Scientist: The target is a PadR-like family transcriptional regulator from Lactobacillales: MAIQISSELLEGIVLSVLKNEDLYGYVLTQKVQARFPISESTIYPVLRRLKKNNYLKTYDQPYQGRNRRYYQLTEGGAEHLVKIIDEWTAFSHQVNQALEENR

The starting design is a 70-residue minibinder: SSIDRYLRGDPRTREIFIRKFRAAFEAGDYEAFRRLFREYHRLNGLEHLDNGDNFMDFLATFDDYLEENR

Backbone model:
Amino acid sequence: MAIQISSELLEGIVLSVLKNEDLYGYVLTQKVQARFPISESTIYPVLRRLKKNNYLKTYDQPYQGRNRRYYQLTEGGAEHLVKIIDEWTAFSHQVNQALEENR
Amino acid sequence: SSIDRYLRGDPRTREIFIRKFRAAFEAGDYEAFRRLFREYHRLNGLEHLDNGDNFMDFLATFDDYLEENR
């Protein structure tokens, strides 16, 4: 029973791995999984929601007879990431202060 | 169709599984969707194609396929 990552924080993690480069679905998933034990099945709906909200966009490149889907951070996505980081910073400071006060 | 590249093998099995994939996708049950992808490839002797790389591209392509066929 571990502390669980929220949907909004998972959105932030996905957007953060796209900050400096476009990634295709598999590599994006592996980068998220390097930090959190999150399944492909949990990550995909996050990607779908972020695309629907225009926080990322997609393009396809041909790869070995099929299309490989790349995900790209939009300006709106970058702004959303900043918002998530700020919200987490404030929230985590409050949590840390409360927990540190009971040491 | 666009998803045929990801579902090689027996056409009858493919038709049956497309209906199963649709049901799982529409229910938002992506865990079931993943299991169906594995089972499809097992039944067709194509286990080497059951990997995360192929799965993620298939899932996104199937999403588009459903949008195009609504």

Where do they meet?

Colleague: Binder helix 4 lies across the target's helical residues G25, Y26, E40, Y44 and R48 and reaches an arginine-rich strand, R66 to R69. Binder helix 3 sits by target S41, and helix 1 meets the strand. All structures and binding outcomes here are computed predictions, not measurements.

Scientist: Binder Y30 rests on target S41, Y44 and P45, and D64, in helix 4, forms a salt bridge with target R69. Should I expect Y30Q with D64N to boost binding?

Colleague: No, expect a steep decline, with no reliable placement of the binder. Losing an aromatic ring and a charge together may remove two supports.

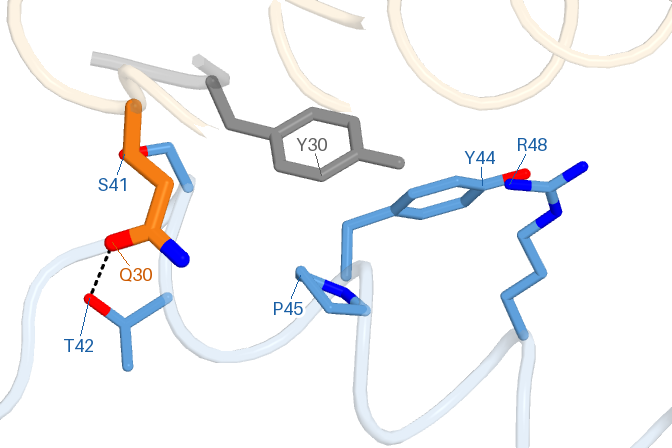
Y30Q beside target S41, Y44 and P45, with the old side chain gray, the new one orange and target residues blue. Each close-up shows one of several predicted models, with close polar atoms joined by dashes; the description keeps to bonds found in a majority of the models.

Scientist: Binder E31, in helix 3, hydrogen-bonds to target S39 and touches S41. How does E31A stack up against the template, our best design so far?

Colleague: Roughly level in predicted binding. Alanine only grazes target S41, so the glutamate's contacts seem dispensable.

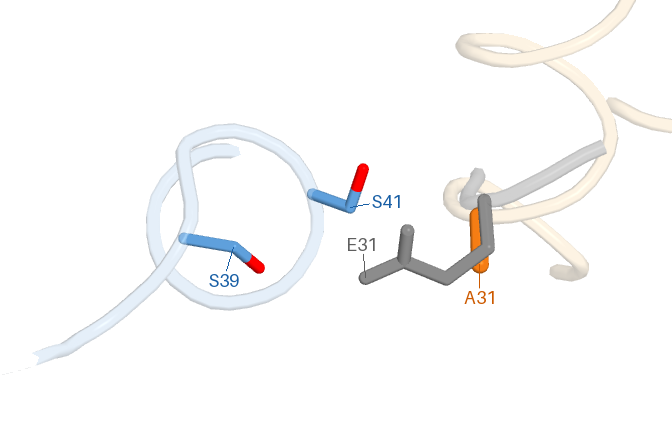
E31A beside target S39 and S41.

Scientist: Does E31N, replacing that same glutamate, retain less affinity?

Colleague: No, it is predicted to retain about the same. Asparagine hydrogen-bonds to target S41 without apparent benefit, and the template stays.

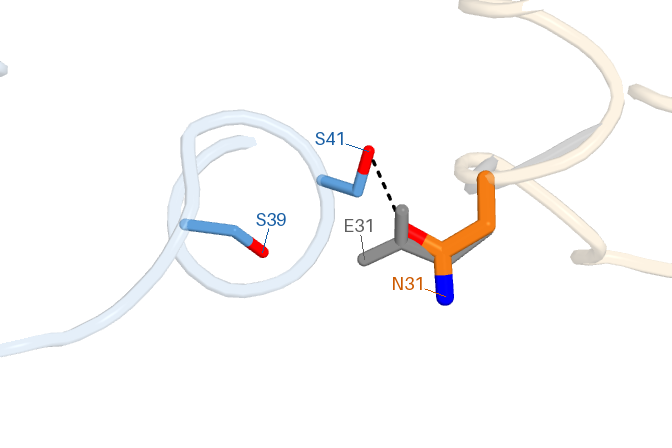
E31N beside target S39 and S41.

Scientist: Binder M56, in helix 4, lies against target G25 and E40. Should M56W boost binding?

Colleague: No, expect a decline. Tryptophan reaches target G25, Y26, T29, Y44 and L47, but binder helix 3 loses hydrogen bonds to target S39 and S41. The bulky ring may shift its neighbours out of place.

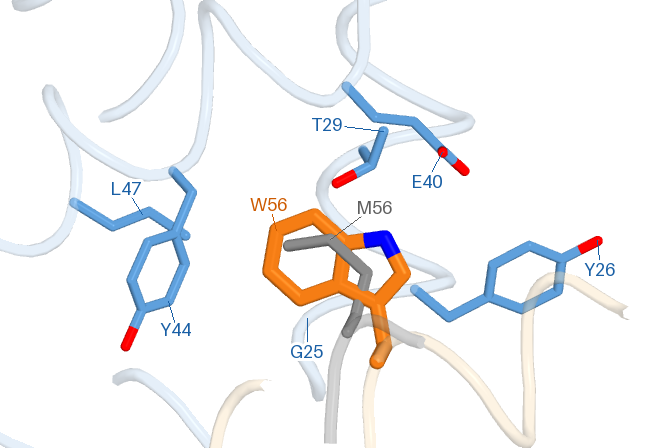
M56W among target G25, Y26, T29, E40 and Y44.

Scientist: Binder Y30 covers target S41, Y44 and P45, while G52, in helix 4, skims target Y26 and E40. How does Y30W with G52N compare?

Colleague: Behind the template in predicted binding. N52 meets target Y26 and hydrogen-bonds to E40, but W30 loses target Y44, and binder R34 loses its salt bridge to target E40. Either mutation could be responsible.

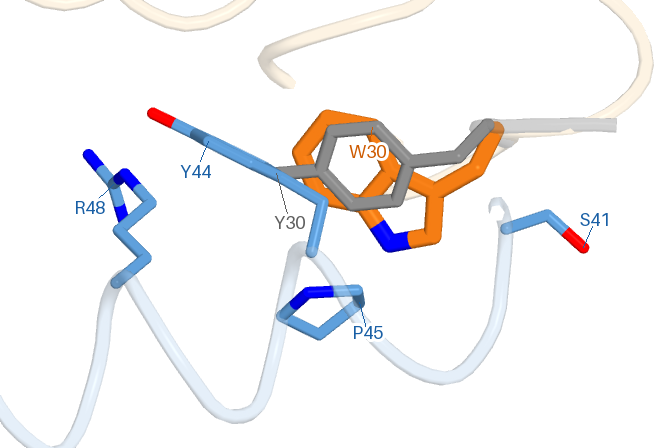
Y30W beside target S41, Y44 and P45.

Scientist: Y30Q with D64E alters that same tyrosine and the aspartate paired with target R69. Does this mutant retain less affinity?

Colleague: Yes, far less is predicted, and no convincing complex emerges. Keeping the negative charge does not rescue it, which casts suspicion on Y30Q, though that mutation never appears alone.

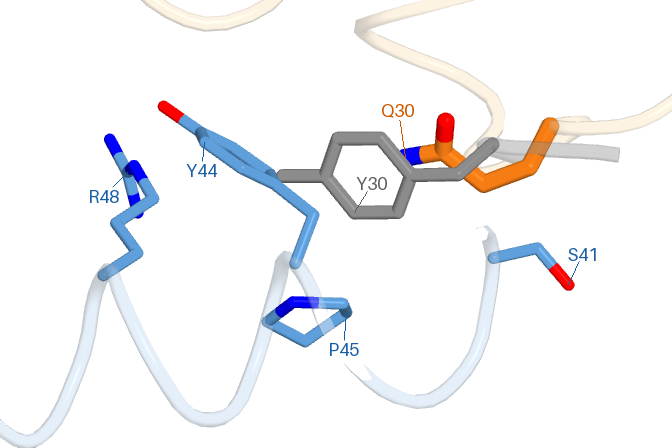
Y30Q near target S41, Y44, P45 and R48.

Scientist: Binder F55 touches target E40, and M56 touches target G25 and E40. Should I expect a boost from F55Y with M56L?

Colleague: No, expect little change. Y55 only brushes target E40, and L56 keeps target G25. These conservative swaps seem tolerated, but neither is kept.

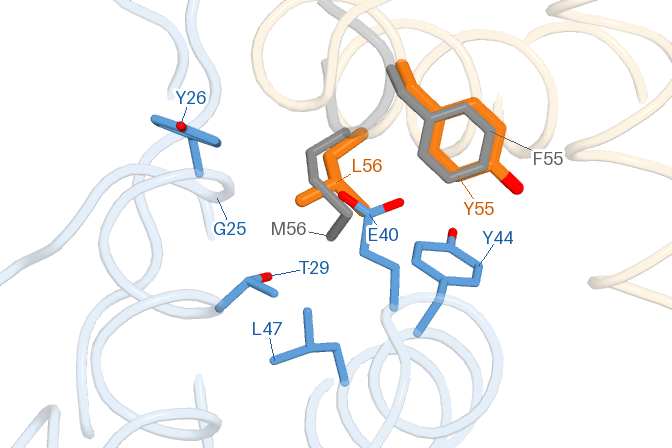
M56L and F55Y near target G25, Y26 and E40.

Scientist: In binder helix 1, S2 has no lasting contact, while Y6 leans on target R66 and hydrogen-bonds to the N67 backbone. How does S2K with Y6Q stack up?

Colleague: Ahead in predicted binding, so it becomes the template. Q6 still meets target R66, and K2 finds no steady partner. Binder F25, M56 and D57 gain contacts with target Y44, Y26 and R66 respectively, so the benefit may be indirect, from either mutation.

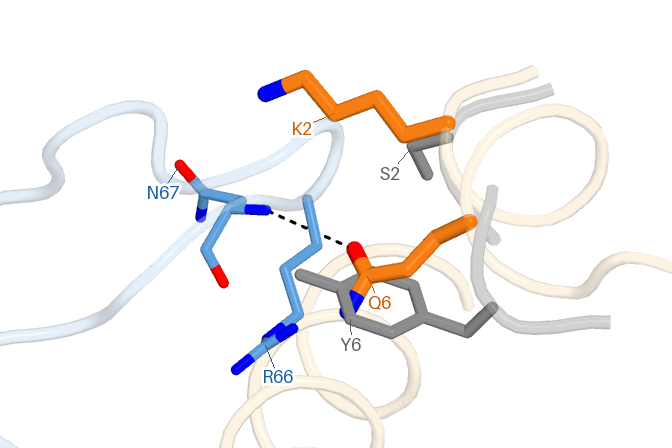
Y6Q and S2K with target R66 and N67.

Scientist: In helix 4, binder L59 rests on target Y44, and D64 pairs with target R69 close to the like-charged target D60. Does L59Y with D64A retain less affinity?

Colleague: Yes, far less in the prediction. Y59 still meets target Y44, but A64 cannot form the salt bridge, and binder Y30 and R34 lose polar contacts. Lost charge, added bulk or both may outweigh any relief from repulsion.

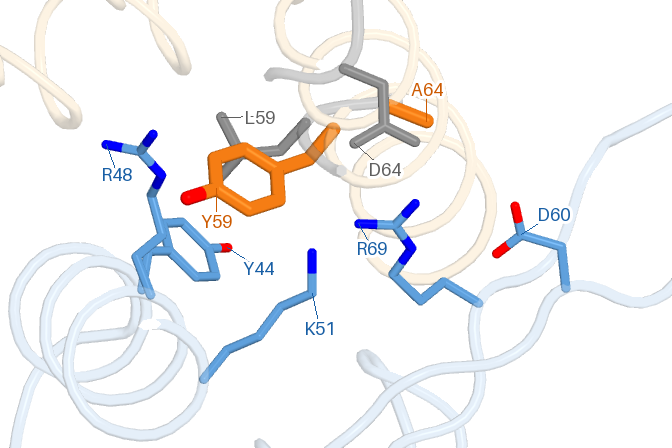
L59Y and D64A near target Y44, D60 and R69.

Scientist: Binder N54 hydrogen-bonds to target R66, and F55 lies on target E40. Should N54D with F55H boost binding?

Colleague: No, a decline is expected, although D54 forms a salt bridge with target R66 and H55 hydrogen-bonds to target E40. Binder Q6, F25 and E31 lose packing. Perhaps the new polar pairs do not repay the cost of shedding water.

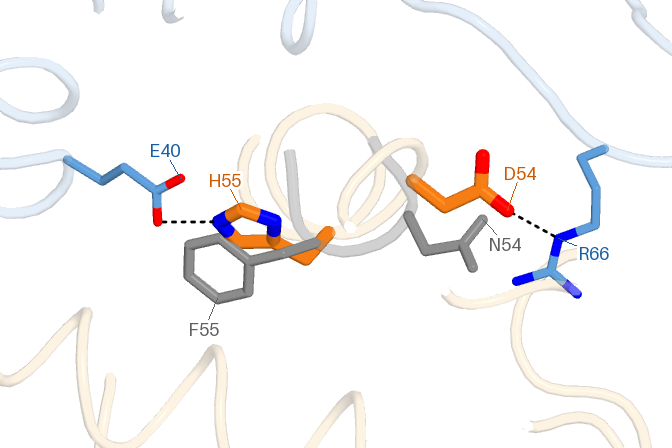
N54D and F55H beside target E40 and R66.

Scientist: Binder E31 touches target S41, and A60, in helix 4, touches target R69. Where does E31A with A60G stand?

Colleague: Behind the template in modelled binding. Both new residues hardly reach the target, and binder Y30 loses its backbone hydrogen bond to target S41. The small losses may add up.

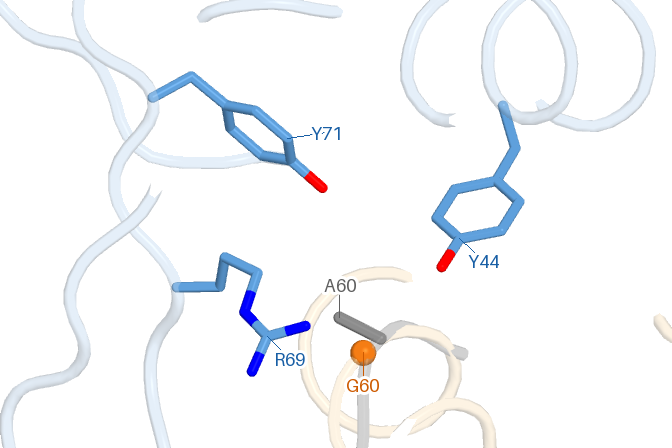
A60G near target Y44, R69 and Y71.

Scientist: Binder Y30 sits on target S41, Y44 and P45, and T61, in helix 4, grazes target N67. Does Y30F with T61I retain less affinity?

Colleague: No, it is predicted to hold more, and both mutations join the template. F30 keeps those three packing partners, suggesting the hydroxyl is unnecessary, while I61 settles against target N67. Either could supply the gain.

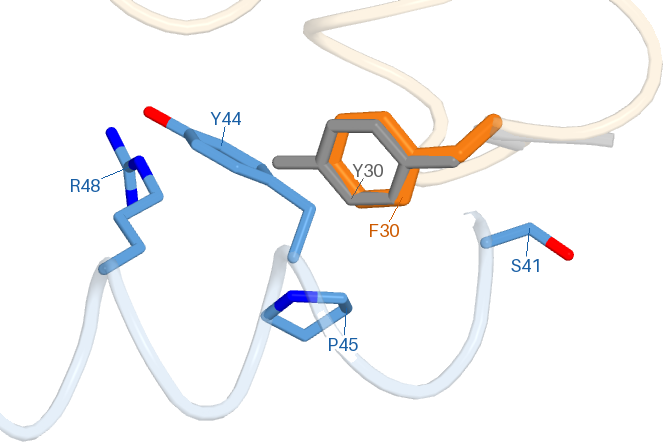
Y30F beside target S41, Y44 and P45.

Scientist: Binder D53 touches target Y26 and forms salt bridges with R66 and R68, while the A60 backbone hydrogen-bonds to target R69. Should D53Y with A60E boost binding?

Colleague: No, expect a decline. Y53 lies against target Y26 and R66 but gives up both salt bridges. A hydrogen bond from E60 to target Y71 apparently cannot compensate.

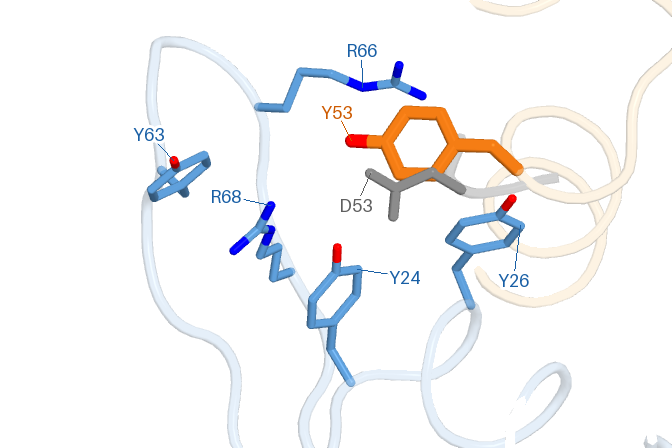
D53Y among target Y26, R66 and R68.

Scientist: Binder D63, in helix 4, hydrogen-bonds to target Y44 and forms a salt bridge with R48. How does D63Q stack up?

Colleague: Far behind in predicted binding. Glutamine keeps the hydrogen bond and still touches target R48, but the salt bridge is gone. As a lone mutation, it points strongly to the negative charge.

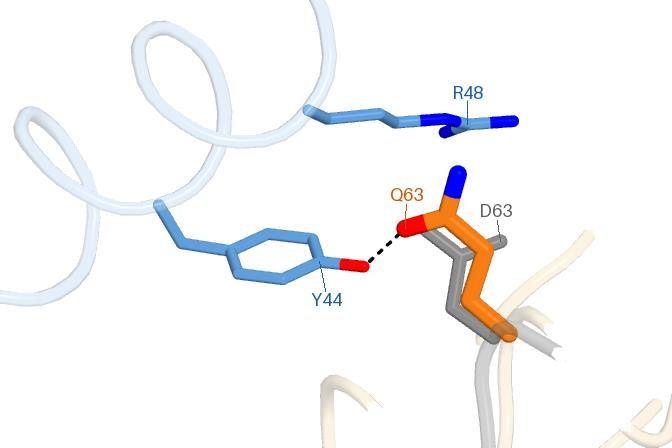
D63Q beside target Y44 and R48.

Scientist: Binder F55 and L59 contact target E40 and Y44 respectively. Does F55N with L59I retain less affinity?

Colleague: Yes, less is predicted. N55 hydrogen-bonds to target E40 and I59 keeps target Y44, but binder D53 loses its bridge to target R66. Both new residues favor helices less, which might unsettle helix 4.

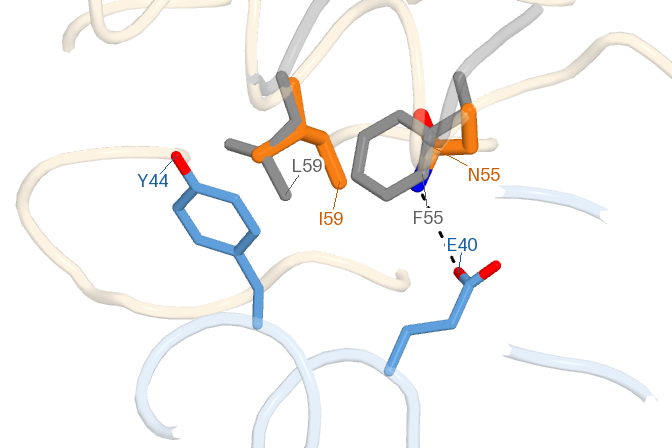
F55N and L59I near target E40 and Y44.

Scientist: Binder G52 scarcely reaches target Y26 and E40. Should I expect G52W to boost binding?

Colleague: Yes, a boost is predicted, and this mutant becomes the template. Tryptophan presses against both residues, probably filling space that glycine leaves empty. The gain comes even though binder F25 and F30 lose contact with target Y44.

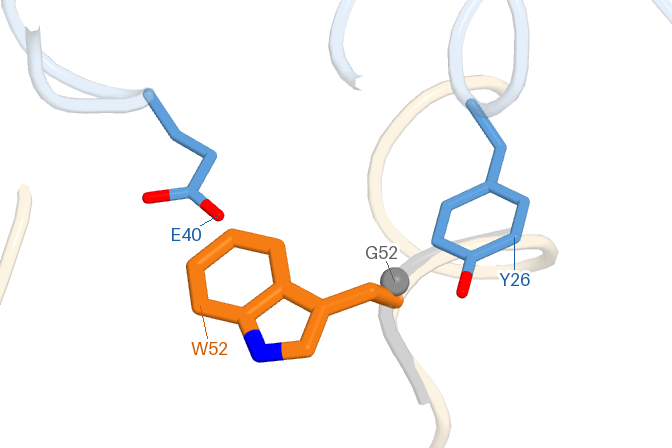
G52W beside target Y26 and E40.

Scientist: Binder A60 now touches target Y44, and its backbone hydrogen-bonds to target R69. How does A60G alone compare?

Colleague: Roughly level in predicted binding, so alanine stays. The backbone bond survives, and binder D57 gains a salt bridge with target R68. The earlier decline may therefore depend on the pairing with E31A, or on that template.

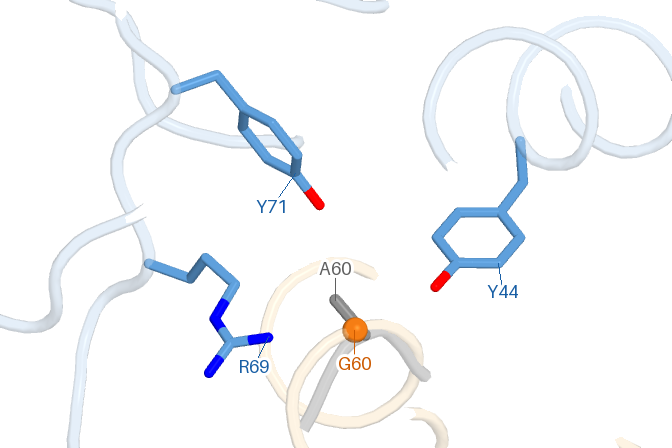
A60G beside target Y44, R69 and Y71.

Scientist: Binder F30 touches target E40 and S41, and W52 covers target Y26 and E40. Does F30Y with W52G retain less affinity?

Colleague: Yes, it is computed to retain less. Y30 recovers target Y44 and P45, but G52 leaves target Y26 and E40 almost untouched. Given the result for G52W alone, losing tryptophan is the likelier cause.

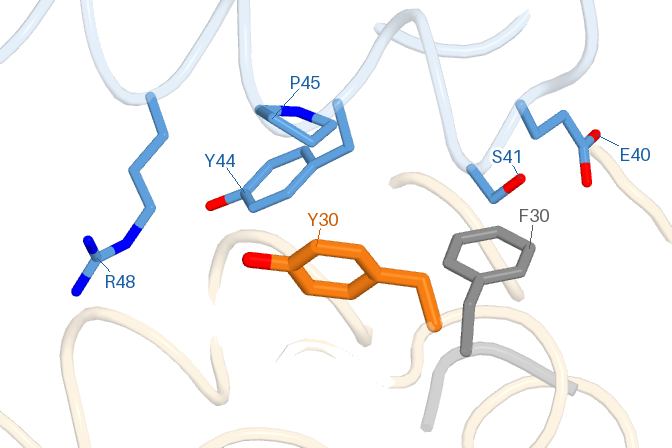
F30Y near target E40, S41, Y44 and P45.

Scientist: Binder D57 pairs with target R66, touches R68 and hydrogen-bonds to the R69 backbone. Binder I61 now only skims target D60, N67 and R69. Should D57E with I61N boost binding?

Colleague: No, expect a large decline, with no dependable bound arrangement. Glutamate keeps the charge but may be too long for that network, though I61N could also contribute.

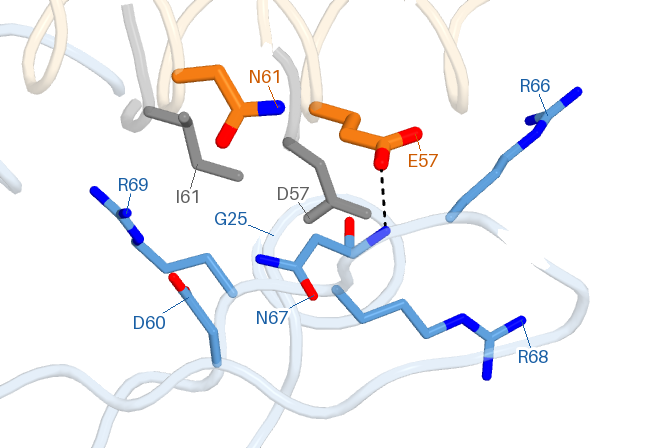
D57E and I61N near target R66, N67, R68 and R69.

Scientist: Which design comes out best overall?

Colleague: The one carrying S2K, Y6Q, Y30F, G52W and T61I, with a confidently modelled interface and far better predicted binding than the start: SKIDRQLRGDPRTREIFIRKFRAAFEAGDFEAFRRLFREYHRLNGLEHLDNWDNFMDFLAIFDDYLEENR

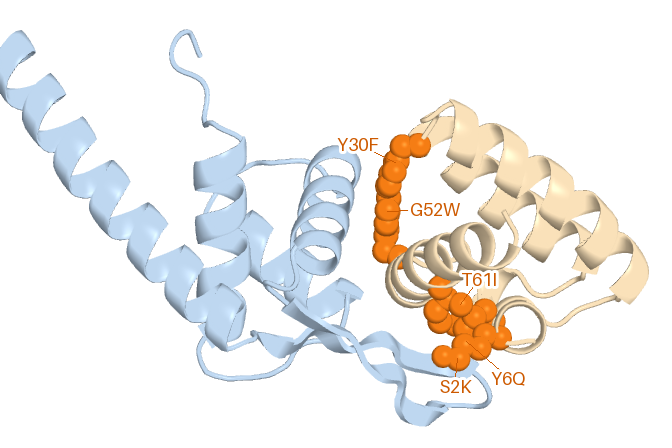
The whole final complex, with the target pale blue, the binder pale orange and side chains that differ from the start as orange spheres.

Scientist: What does this target want from a binder?

Colleague: The predictions favor an acidic helix 4 facing the target's basic residues. Binder D53 and D57 engage the target strand around R66 and R68, binder D64 pairs with target K51 and R69, and binder D63, the clearest case, pairs with target R48.

They also favor nonpolar packing: tryptophan at binder position 52 over target Y26 and E40, a phenyl ring at binder 30 by target S41, and medium-sized side chains at binder 56 and 59 against target G25 and Y44. Binder Q6 adds hydrogen bonds to target N67, while binder position 31 tolerates change.

On the binder, the predictions argue against neutralizing D63 or putting tryptophan at 56. Less directly, from paired mutations, they discourage glutamine at 30, replacing the aspartates at 53, 57 or 64, and trading F55 for a smaller polar residue just to gain a hydrogen bond.